# Fitting a nanobody to a VapC toxin

A phenylalanine sits on a helix of our target, the only one in a binding site rich in leucine and valine. The target is a VapC family toxin from a type II toxin-antitoxin system of Luteolibacter sp., and the binder is a 122-residue nanobody. All the structures and outcomes here are computed predictions, and none is an experimental measurement.

Target sequence: MKYALDTSVVIRLLVGDPLDLAEIALEKIRILNESGCYLWVSDLVVSEAYFALQHHYKISKLEALKALRVFLEAGTILSSGHAAVVLAKGNLASSKPGFVDLLIHSAAIEAQSQLLTCEKSAGKLADVVVLSVK

Starting nanobody: QVQLQESGGGLVQAGGSLRLSCAVSGSFKTRYRQDWYRQAPGKQRELVASLSIVGYRNYADSVKGRFTITRDNAKNTVYLQMNSLKPEDTAVYYCHAVVRDENGPLGYVKYWGQGTQVTVSS

The two are predicted to dock like this:
């Protein structure tokens, strides 16, 4: 059986608040893992969690990226998209382009497409057309 | 494979302070949450403070503003600073951790310390 986690579950697992709901989530994940279920998150959910940690919970960008990286590297919850690979990159908190831009670029590459962007810093990536004024 | 060892408990006068330590040893892949619980005689064990993998801190209402949980990753140690202690804080204090074991099951595993006694006299 396959289960996708939504952002609310990911946040409970990473934040631990409220504690009673976090404990319910932990127990359910434990049971599903012991049953051999496939548990996954989409790039959309990882991206939403990334912003929620920063804006709702006031977690620094660096700490949010670190937590998401180790969360997906643990193997309990698998990335269905590109998030785990992108999060493994060094200096992501200070990188230009940033985490979500790299996810967008990865999706374009997977789709065998050129990425049109207004982000000048993305011009160093493969298969990117930067739109700018003269 | 993870072991938790508390220290720093003891007898203290009301209004005083103590700092509890929880040394974490053994191998783990990820630490998701580290907590302090307490249990007074005849009462159920209750959460005192929690520190998540993202650094989010949660406290029981009865200790907010008086207790602070912190972590020193270099020492693999979690602390509970307890200020303005009251007789009602008298309990055995337990360190608790939610981890992903390095070589164990993929699921989350819980570990408990042995406990350290805190006694607050009036």
């Amino acid at each position: 059986m396959k289960y996708a986690l939504d952002t609310s579950v990911v946040i409970r697992l990473l934040v631990g608040d409220p504690l009673d709901l976090a404990e319910i989530a932990l127990e359910k994940i434990r049971i599903l893992n012991e049953s051999g279920c496939y548990l996954w998150v989409s790039d959309l959910v990882v991206s939403e969690a990334y912003f929620a940690l920063q804006h709702h919970y006031k977690i620094s960008k660096l700490e949010a990226l670190k937590a998401l990286r180790v969360f997906l590297e643990a193997g309990t919850i698998l990335s269905s998209g590109h998030a785990a690979v992108v999060l493994a990159k060094g200096n992501l908190a200070s990188s230009k382009p940033g985490f979500v831009d790299l996810l967008i670029h990865s999706a374009a590459i997977e789709a065998q497409s050129q990425l049109l962007t207004c982000e000048k810093s993305a011009g160093k990536l493969a298969d990117v057309v930067v739109l700018s004024v003269k | 494979q993870v072991q938790l060892q508390e220290s720093g408990g003891g007898l203290v006068q009301a209004g005083g302070s103590l700092r509890l330590s929880c040394a974490v040893s053994g191998s783990f892949k990820t630490r998701y949450r580290q907590d302090w619980y307490r249990q007074a005689p005849g009462k159920q064990r209750e959460l005192v403070a929690s520190l998540s993998i993202v650094g989010y801190r949660n406290y029981a209402d009865s200790v907010k503003g008086r207790f602070t949980i912190t972590r020193d990753n270099a020492k693999n140690t979690v602390y509970l600073q307890m200020n303005s202690l009251k007789p009602e804080d008298t309990a055995v204090y337990y360190c608790h951790a939610v981890v992903r074991d390095e070589n164990g099951p993929l699921g989350y595993v819980k570990y408990w310390g042995q406990g350290t006694q805190v006694t607050v006299s009036s």

Numbering runs sequentially along each chain and follows no antibody scheme. The phenylalanine is the target's F71, which meets the binder's CDR1. CDR2 lies against the target's L14 to D17, and CDR3 reaches L26, I29 and T76. Each step makes one mutation in the working design, the best binder so far.

## CDR3 and the helical face around F71

Step 1 is P105G, in CDR3, where the proline makes no steady contact with the target. Predicted binding after the mutation is reduced, and we keep the starting design. Glycine makes no steady contact either. Elsewhere, the binder's R100 settles against the target's A74, while its Y32 loses touch with F71. Proline restricts the backbone and glycine frees it, so the cost may lie in a looser loop.

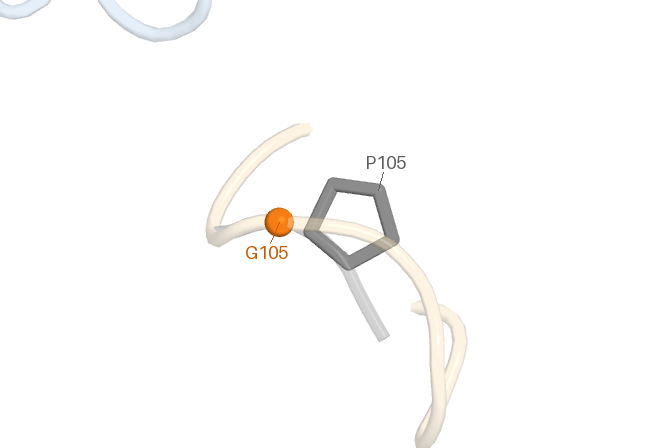
P105G, with no target residue near enough to draw; close-ups show the old side chain in gray, the new one in orange and target residues in blue. Only one of the repeated predictions is pictured each time, with dashes for its possible hydrogen bonds; the description keeps to bonds found in a majority of the models.

Step 2 changes CDR1 with Y32R, replacing the tyrosine that rests against the target's F71. The predicted outcome for binding is a steep decline, and the mutation is dropped. The model cannot place this variant with confidence, so there are no new contacts to read. A flexible, charged arginine is probably a poor substitute for an aromatic ring on this nonpolar surface.

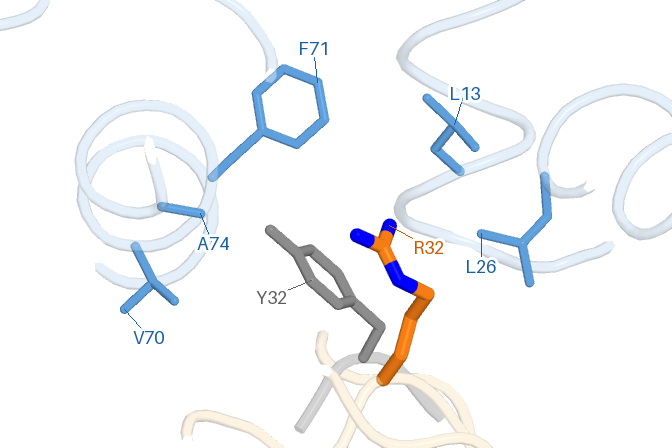
Y32R beside the target's L13, L26, V70, F71 and A74.

Step 3 is V54L, in CDR2. The valine nestles among the target's L14, V15, L53, I59 and A67. With V54L, the modelled binder appears to bind far less tightly, so valine stays. No reliable arrangement of the complex emerges. Leucine is also hydrophobic, but it is longer and branches farther from the backbone, which suggests a pocket with little room to spare.

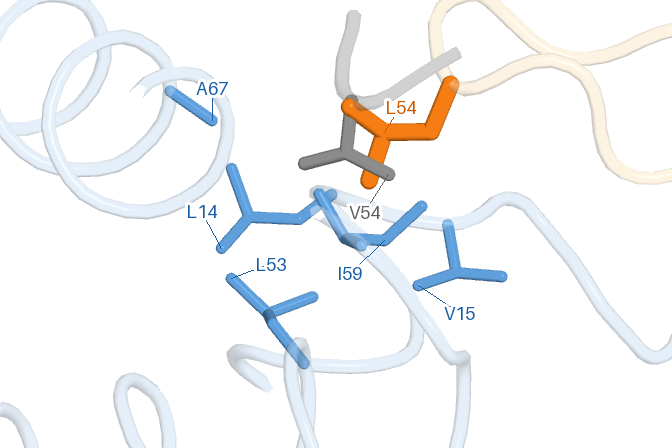
V54L among the target's L14, V15, L53, I59 and A67.

Step 4 is Y32F, which removes the hydroxyl from the CDR1 ring lying on the target's F71. The prediction is a gain of affinity, and this variant becomes the working design. Phenylalanine keeps the contact with F71 and adds the target's A74, against which the binder's R100 now also rests. Burying a hydroxyl is costly unless it finds a partner. Together with the arginine result, this suggests that the patch prefers a purely nonpolar ring.

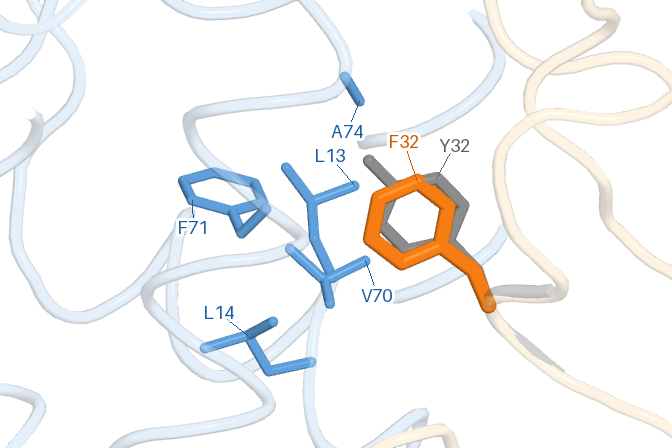
Y32F with the target's L13, L14, V70, F71 and A74.

## The L26 surface and the stretch from L14 to G16

Step 5 is Y108R. This CDR3 tyrosine spreads across the target's L26, I29 and T76. The substitution is predicted to reduce affinity sharply, and we discard it. The complex is too uncertain to interpret in detail. Arginine has the length to reach this surface, but it probably cannot replace the broad, flat cover that a ring gives to nonpolar side chains.

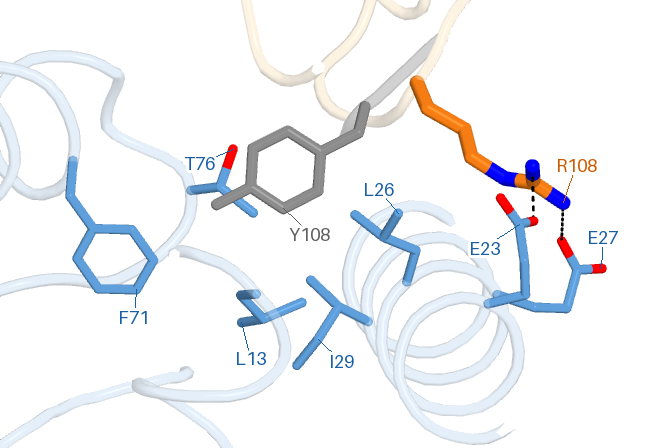
Y108R near the target's E23, L26, I29, F71 and T76.

Step 6 is S52I, in CDR2. The serine hydrogen-bonds to the backbone of the target's L14 and V15 and sits snugly against V15. Computed binding after S52I is greatly reduced, so the working design stands. The variant has no dependable placement on the target. Isoleucine has no hydroxyl to offer the backbone, and its bulk probably crowds a close approach between the chains.

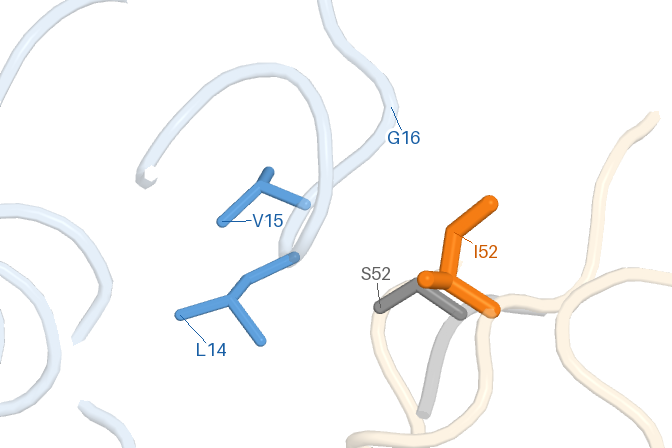
S52I next to the target's L14, V15 and G16.

Step 7 puts a different residue in place of the same backbone-bonded serine, with S52D. The predicted outcome for binding is a large decline, and serine is retained. Again the model settles on no convincing complex. Aspartate is fairly small and polar, but when charged it cannot donate a hydrogen bond as serine does. It may also bring negative charge up against the target's backbone carbonyl oxygens.

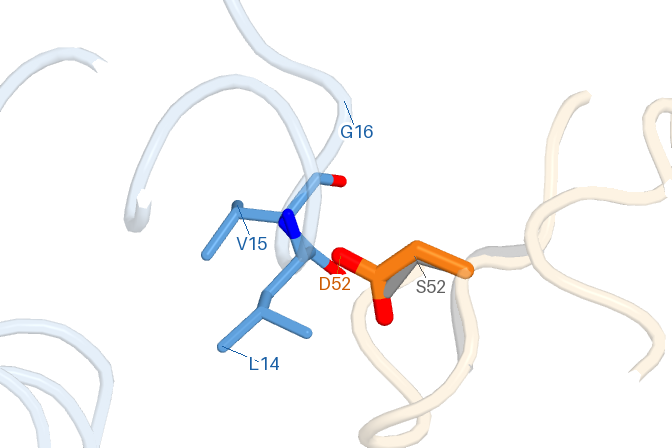
S52D laid onto the earlier design's pose, with the target's L14, V15 and G16.

Step 8 is G107H, at a CDR3 glycine that only grazes the target's N33 and T76. With G107H, the binder is predicted to bind much less tightly, and the mutation is set aside. Its position on the target becomes uncertain. A residue with little contact is not necessarily free to change: glycine may permit a backbone shape, or a closeness to the target, that histidine cannot.

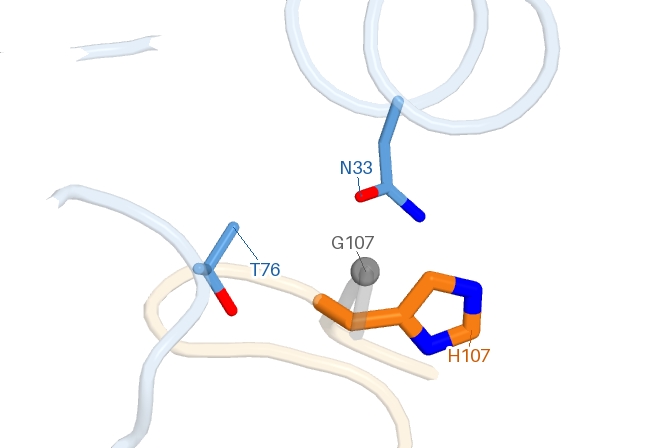
G107H laid onto the earlier design's pose, with the target's N33 and T76.

Step 9 is V54D, at the CDR2 valine enclosed by the target's L14, V15, L53, I59 and A67. The prediction is a large loss of affinity, and we keep valine. There is no trustworthy structure to inspect. Aspartate is close to valine in size, but it would have to shed water to enter a hydrocarbon pocket. Taken with V54L, this implies that both shape and nonpolar character matter here.

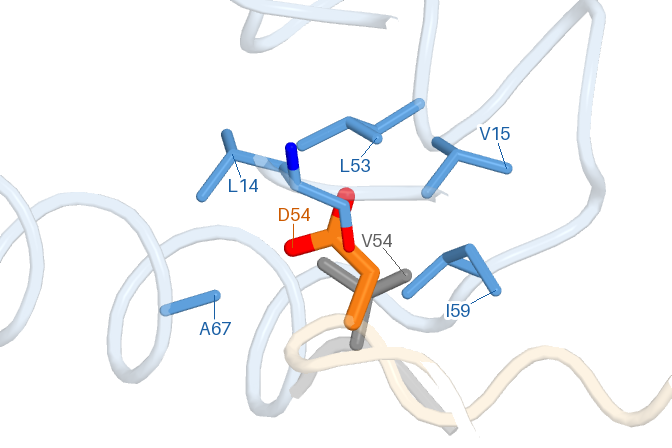
V54D laid onto the earlier design's pose, among the target's L14, V15, L53, I59 and A67.

## Around T76, D17 and V70

Step 10 is L106R, in CDR3. The leucine's link to the target is a hydrogen bond from its backbone to T76. The substitution is predicted to be about neutral for affinity and is not carried forward. Arginine keeps that bond and adds hydrogen bonds to the target's N33 and the backbone of C37. These bring no evident benefit, perhaps because exposed polar groups are already well satisfied by water.

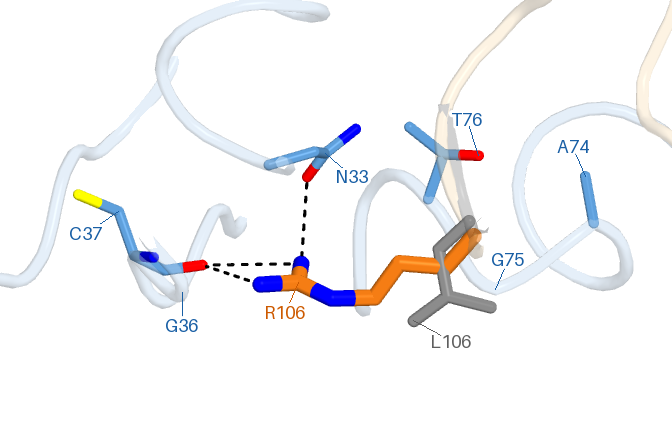
L106R near the target's N33, G36, C37 and T76.

Step 11 is N58Q, which lengthens a CDR2 side chain that hydrogen-bonds to the target's D17. Predicted binding after the mutation is improved, and Q58 joins F32 in the working design. Glutamine lies against D17 and hydrogen-bonds to the backbone of the target's G16 instead. Nearby, the binder's S52 gives up its bond to the V15 backbone but keeps the one to L14. The extra methylene plausibly lets the side chain fit more closely along this target loop.

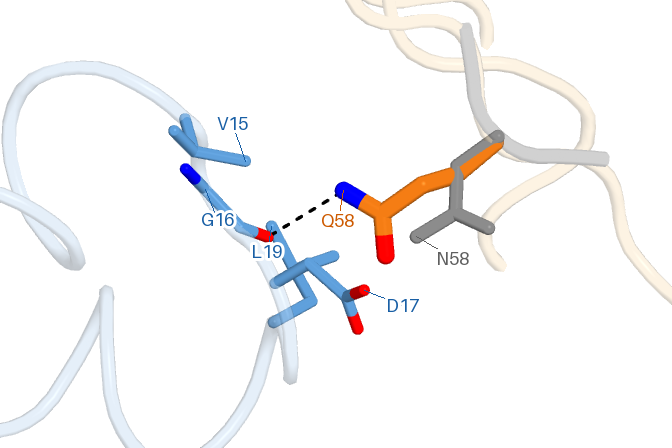
N58Q with the target's V15, G16, D17 and L19.

Step 12 changes CDR1 with T30I. In the working design, the threonine only brushes the target's V70. The predicted outcome for binding is essentially no change, so threonine stays. Isoleucine does make closer contact, with both V70 and A74 of the target. Nonpolar contact suits this helix chemically, and the contacts alone do not explain why it earns nothing here.

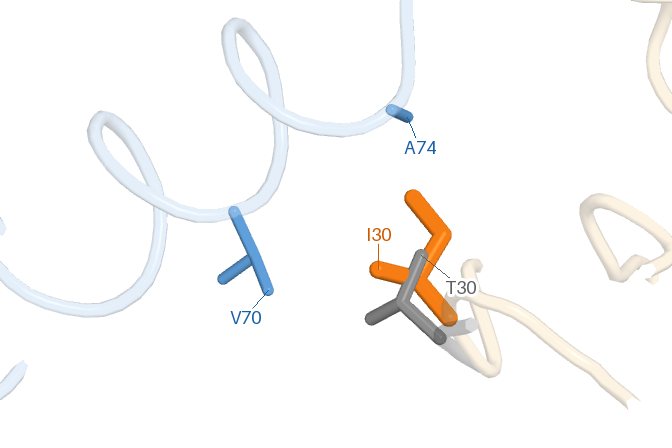
T30I beside the target's V70 and A74.

Step 13 is Y108G, removing the CDR3 ring that covers the target's L26, I29 and T76. With Y108G, the modelled binder appears to bind far less tightly, and tyrosine is kept. Glycine scarcely reaches the target's L26 and R30. The binder's P105 now meets the target's R30 and its L106 leans on T76, while its I53 loses the target's A67. These shifts apparently cannot replace the ring. With both arginine and glycine faring poorly, this surface seems to need broad nonpolar cover.

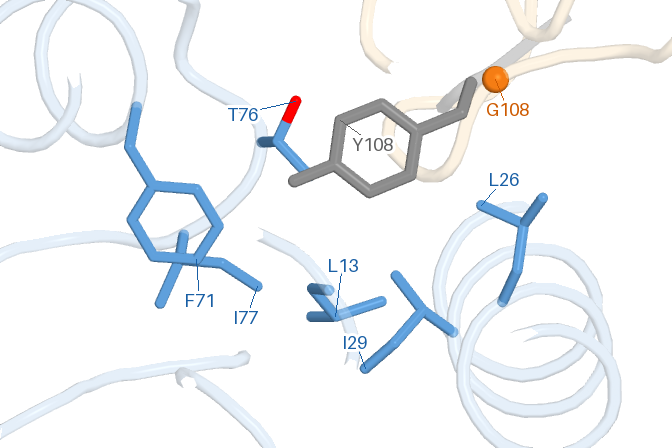
Y108G with the target's L13, L26, I29, F71 and T76.

Step 14 repeats L106R, now in the design carrying Q58. The leucine's backbone still hydrogen-bonds to the target's T76. The prediction is no appreciable change in affinity, and leucine remains. This time arginine keeps only the backbone bond, without the links to the target's N33 and C37. The outcome is the same with or without those links, which suggests that the backbone does the useful work here.

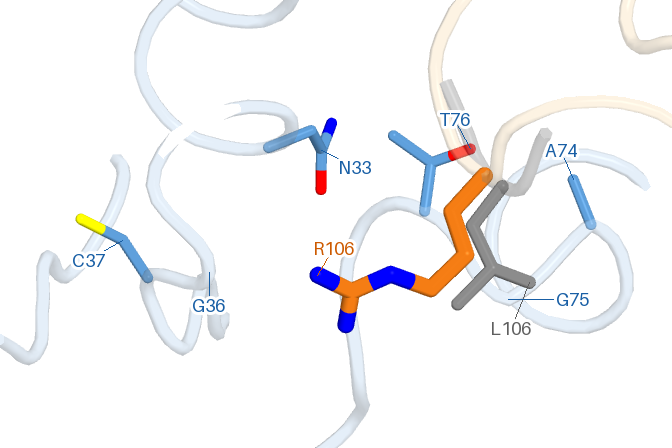
L106R in the Q58 design, near the target's N33, C37, G75 and T76.

## E23 and the loop from G16 to L19

Step 15 is R33L, in CDR1. The arginine rests on the target's L19 and forms a salt bridge with E23. The substitution is predicted to reduce affinity, and we keep arginine. Leucine preserves the L19 contact but cannot form the salt bridge, and the binder's D35 now lies close to the like-charged E23. The binder's S52 also regains its bond to the V15 backbone, while its I53 loses the target's A67. Arginine probably both pairs with E23 and offsets the neighboring negative charge.

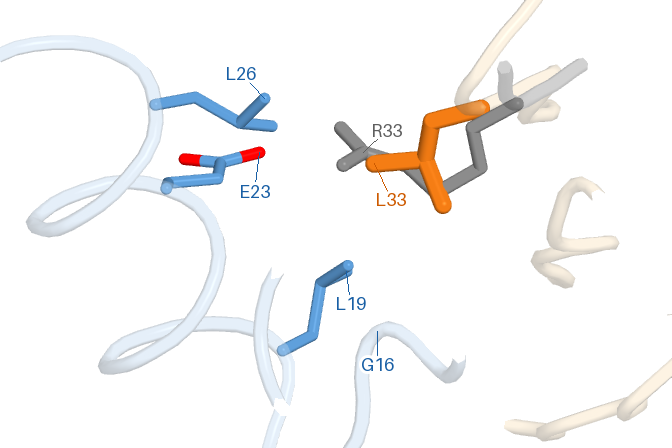
R33L with the target's G16, L19, E23 and L26.

Step 16 is S52R. In the working design, this CDR2 serine hydrogen-bonds to the backbone of the target's L14 and touches V15. Computed binding after S52R is greatly reduced, and the mutation is dropped. The model offers no credible docked structure. Arginine can donate hydrogen bonds, but it is probably far too long for this gap. Nonpolar, negative and positive replacements all fare badly, pointing to a need for a small, neutral donor.

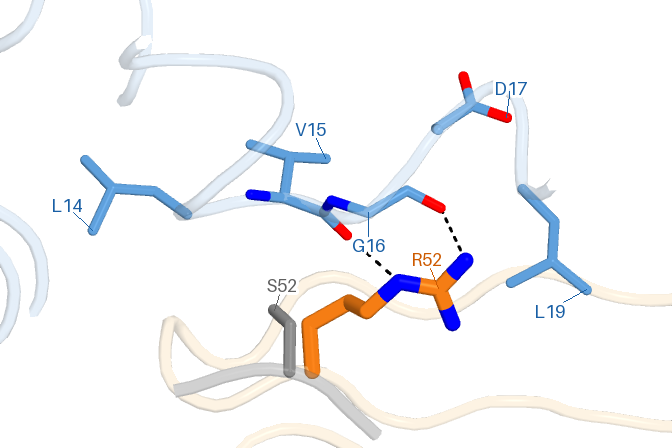
S52R near the target's L14, V15, G16, D17 and L19.

Step 17 changes CDR2 with Q58I. The glutamine lies against the target's D17 and hydrogen-bonds to the G16 backbone. The predicted outcome for binding is little or no change, so the working design keeps glutamine. Isoleucine retains the contact with D17 but makes no side-chain hydrogen bond. This suggests that a close fit against D17 matters more than the bond to G16.

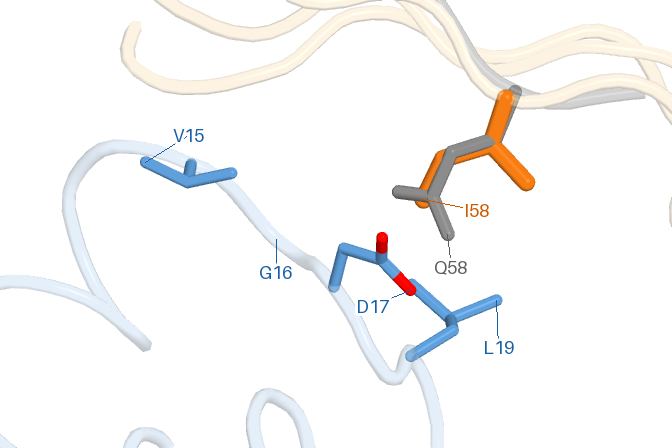
Q58I with the target's V15, G16, D17 and L19.

Step 18 is Q58W, replacing the same glutamine and its contacts with the target's G16 and D17. With Q58W, the binder is predicted to bind less tightly, and glutamine stays. Tryptophan makes only glancing contact with D17, and the binder's R33 loses its contact with the target's L19. The large, rigid ring probably cannot lie along the loop as glutamine and isoleucine do.

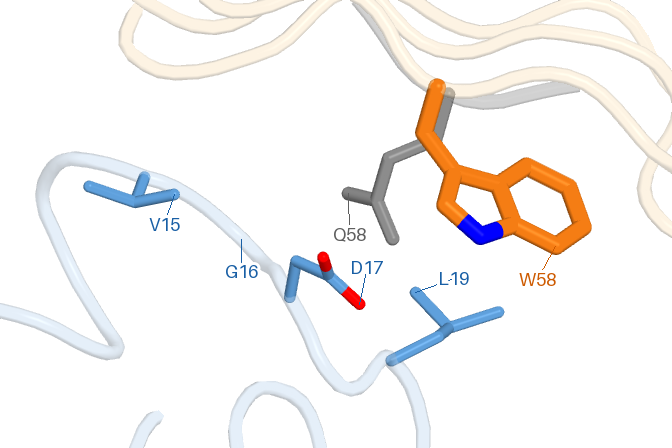
Q58W beside the target's V15, G16, D17 and L19.

## The interface as a whole

The best design carries Y32F and N58Q. It is predicted to bind far better than the starting nanobody, and its interface is modelled with confidence.

Final nanobody: QVQLQESGGGLVQAGGSLRLSCAVSGSFKTRFRQDWYRQAPGKQRELVASLSIVGYRQYADSVKGRFTITRDNAKNTVYLQMNSLKPEDTAVYYCHAVVRDENGPLGYVKYWGQGTQVTVSS

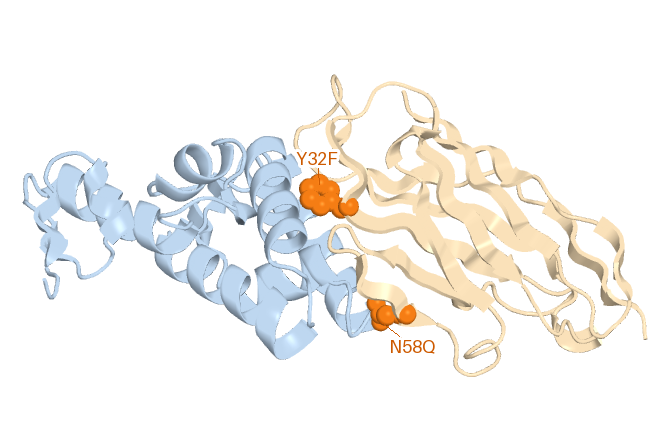
The final complex, with the target in pale blue, the binder in pale orange and the side chains that differ from the start as orange spheres.

The predictions favor a binder that covers the target's nonpolar patches with closely matched shapes. That means phenylalanine at binder position 32 against F71 and A74, a compact valine at 54 in the pocket formed by L14, V15, L53, I59 and A67, and a broad ring such as tyrosine at 108 over L26, I29 and T76. The binder's I53 and Y56 add contact around the pocket, though neither is varied here.

Among the polar contacts, the predictions favor a small serine at binder position 52 for the target's L14 backbone and an arginine at 33 for E23. Position 58 does best with a medium-sized side chain, glutamine or isoleucine, lying against the target's D17. In CDR3, P105 and G107 are worth keeping, probably for the loop's shape. Positions 30 and 106 tolerate the replacements tried but gain nothing from the added contacts.

The changes to avoid, according to these predictions, are charge at binder positions 32, 54 and 108, extra bulk at 52, 54 and 107, a large ring at 58, and loss of either the ring at 108 or the positive charge at 33.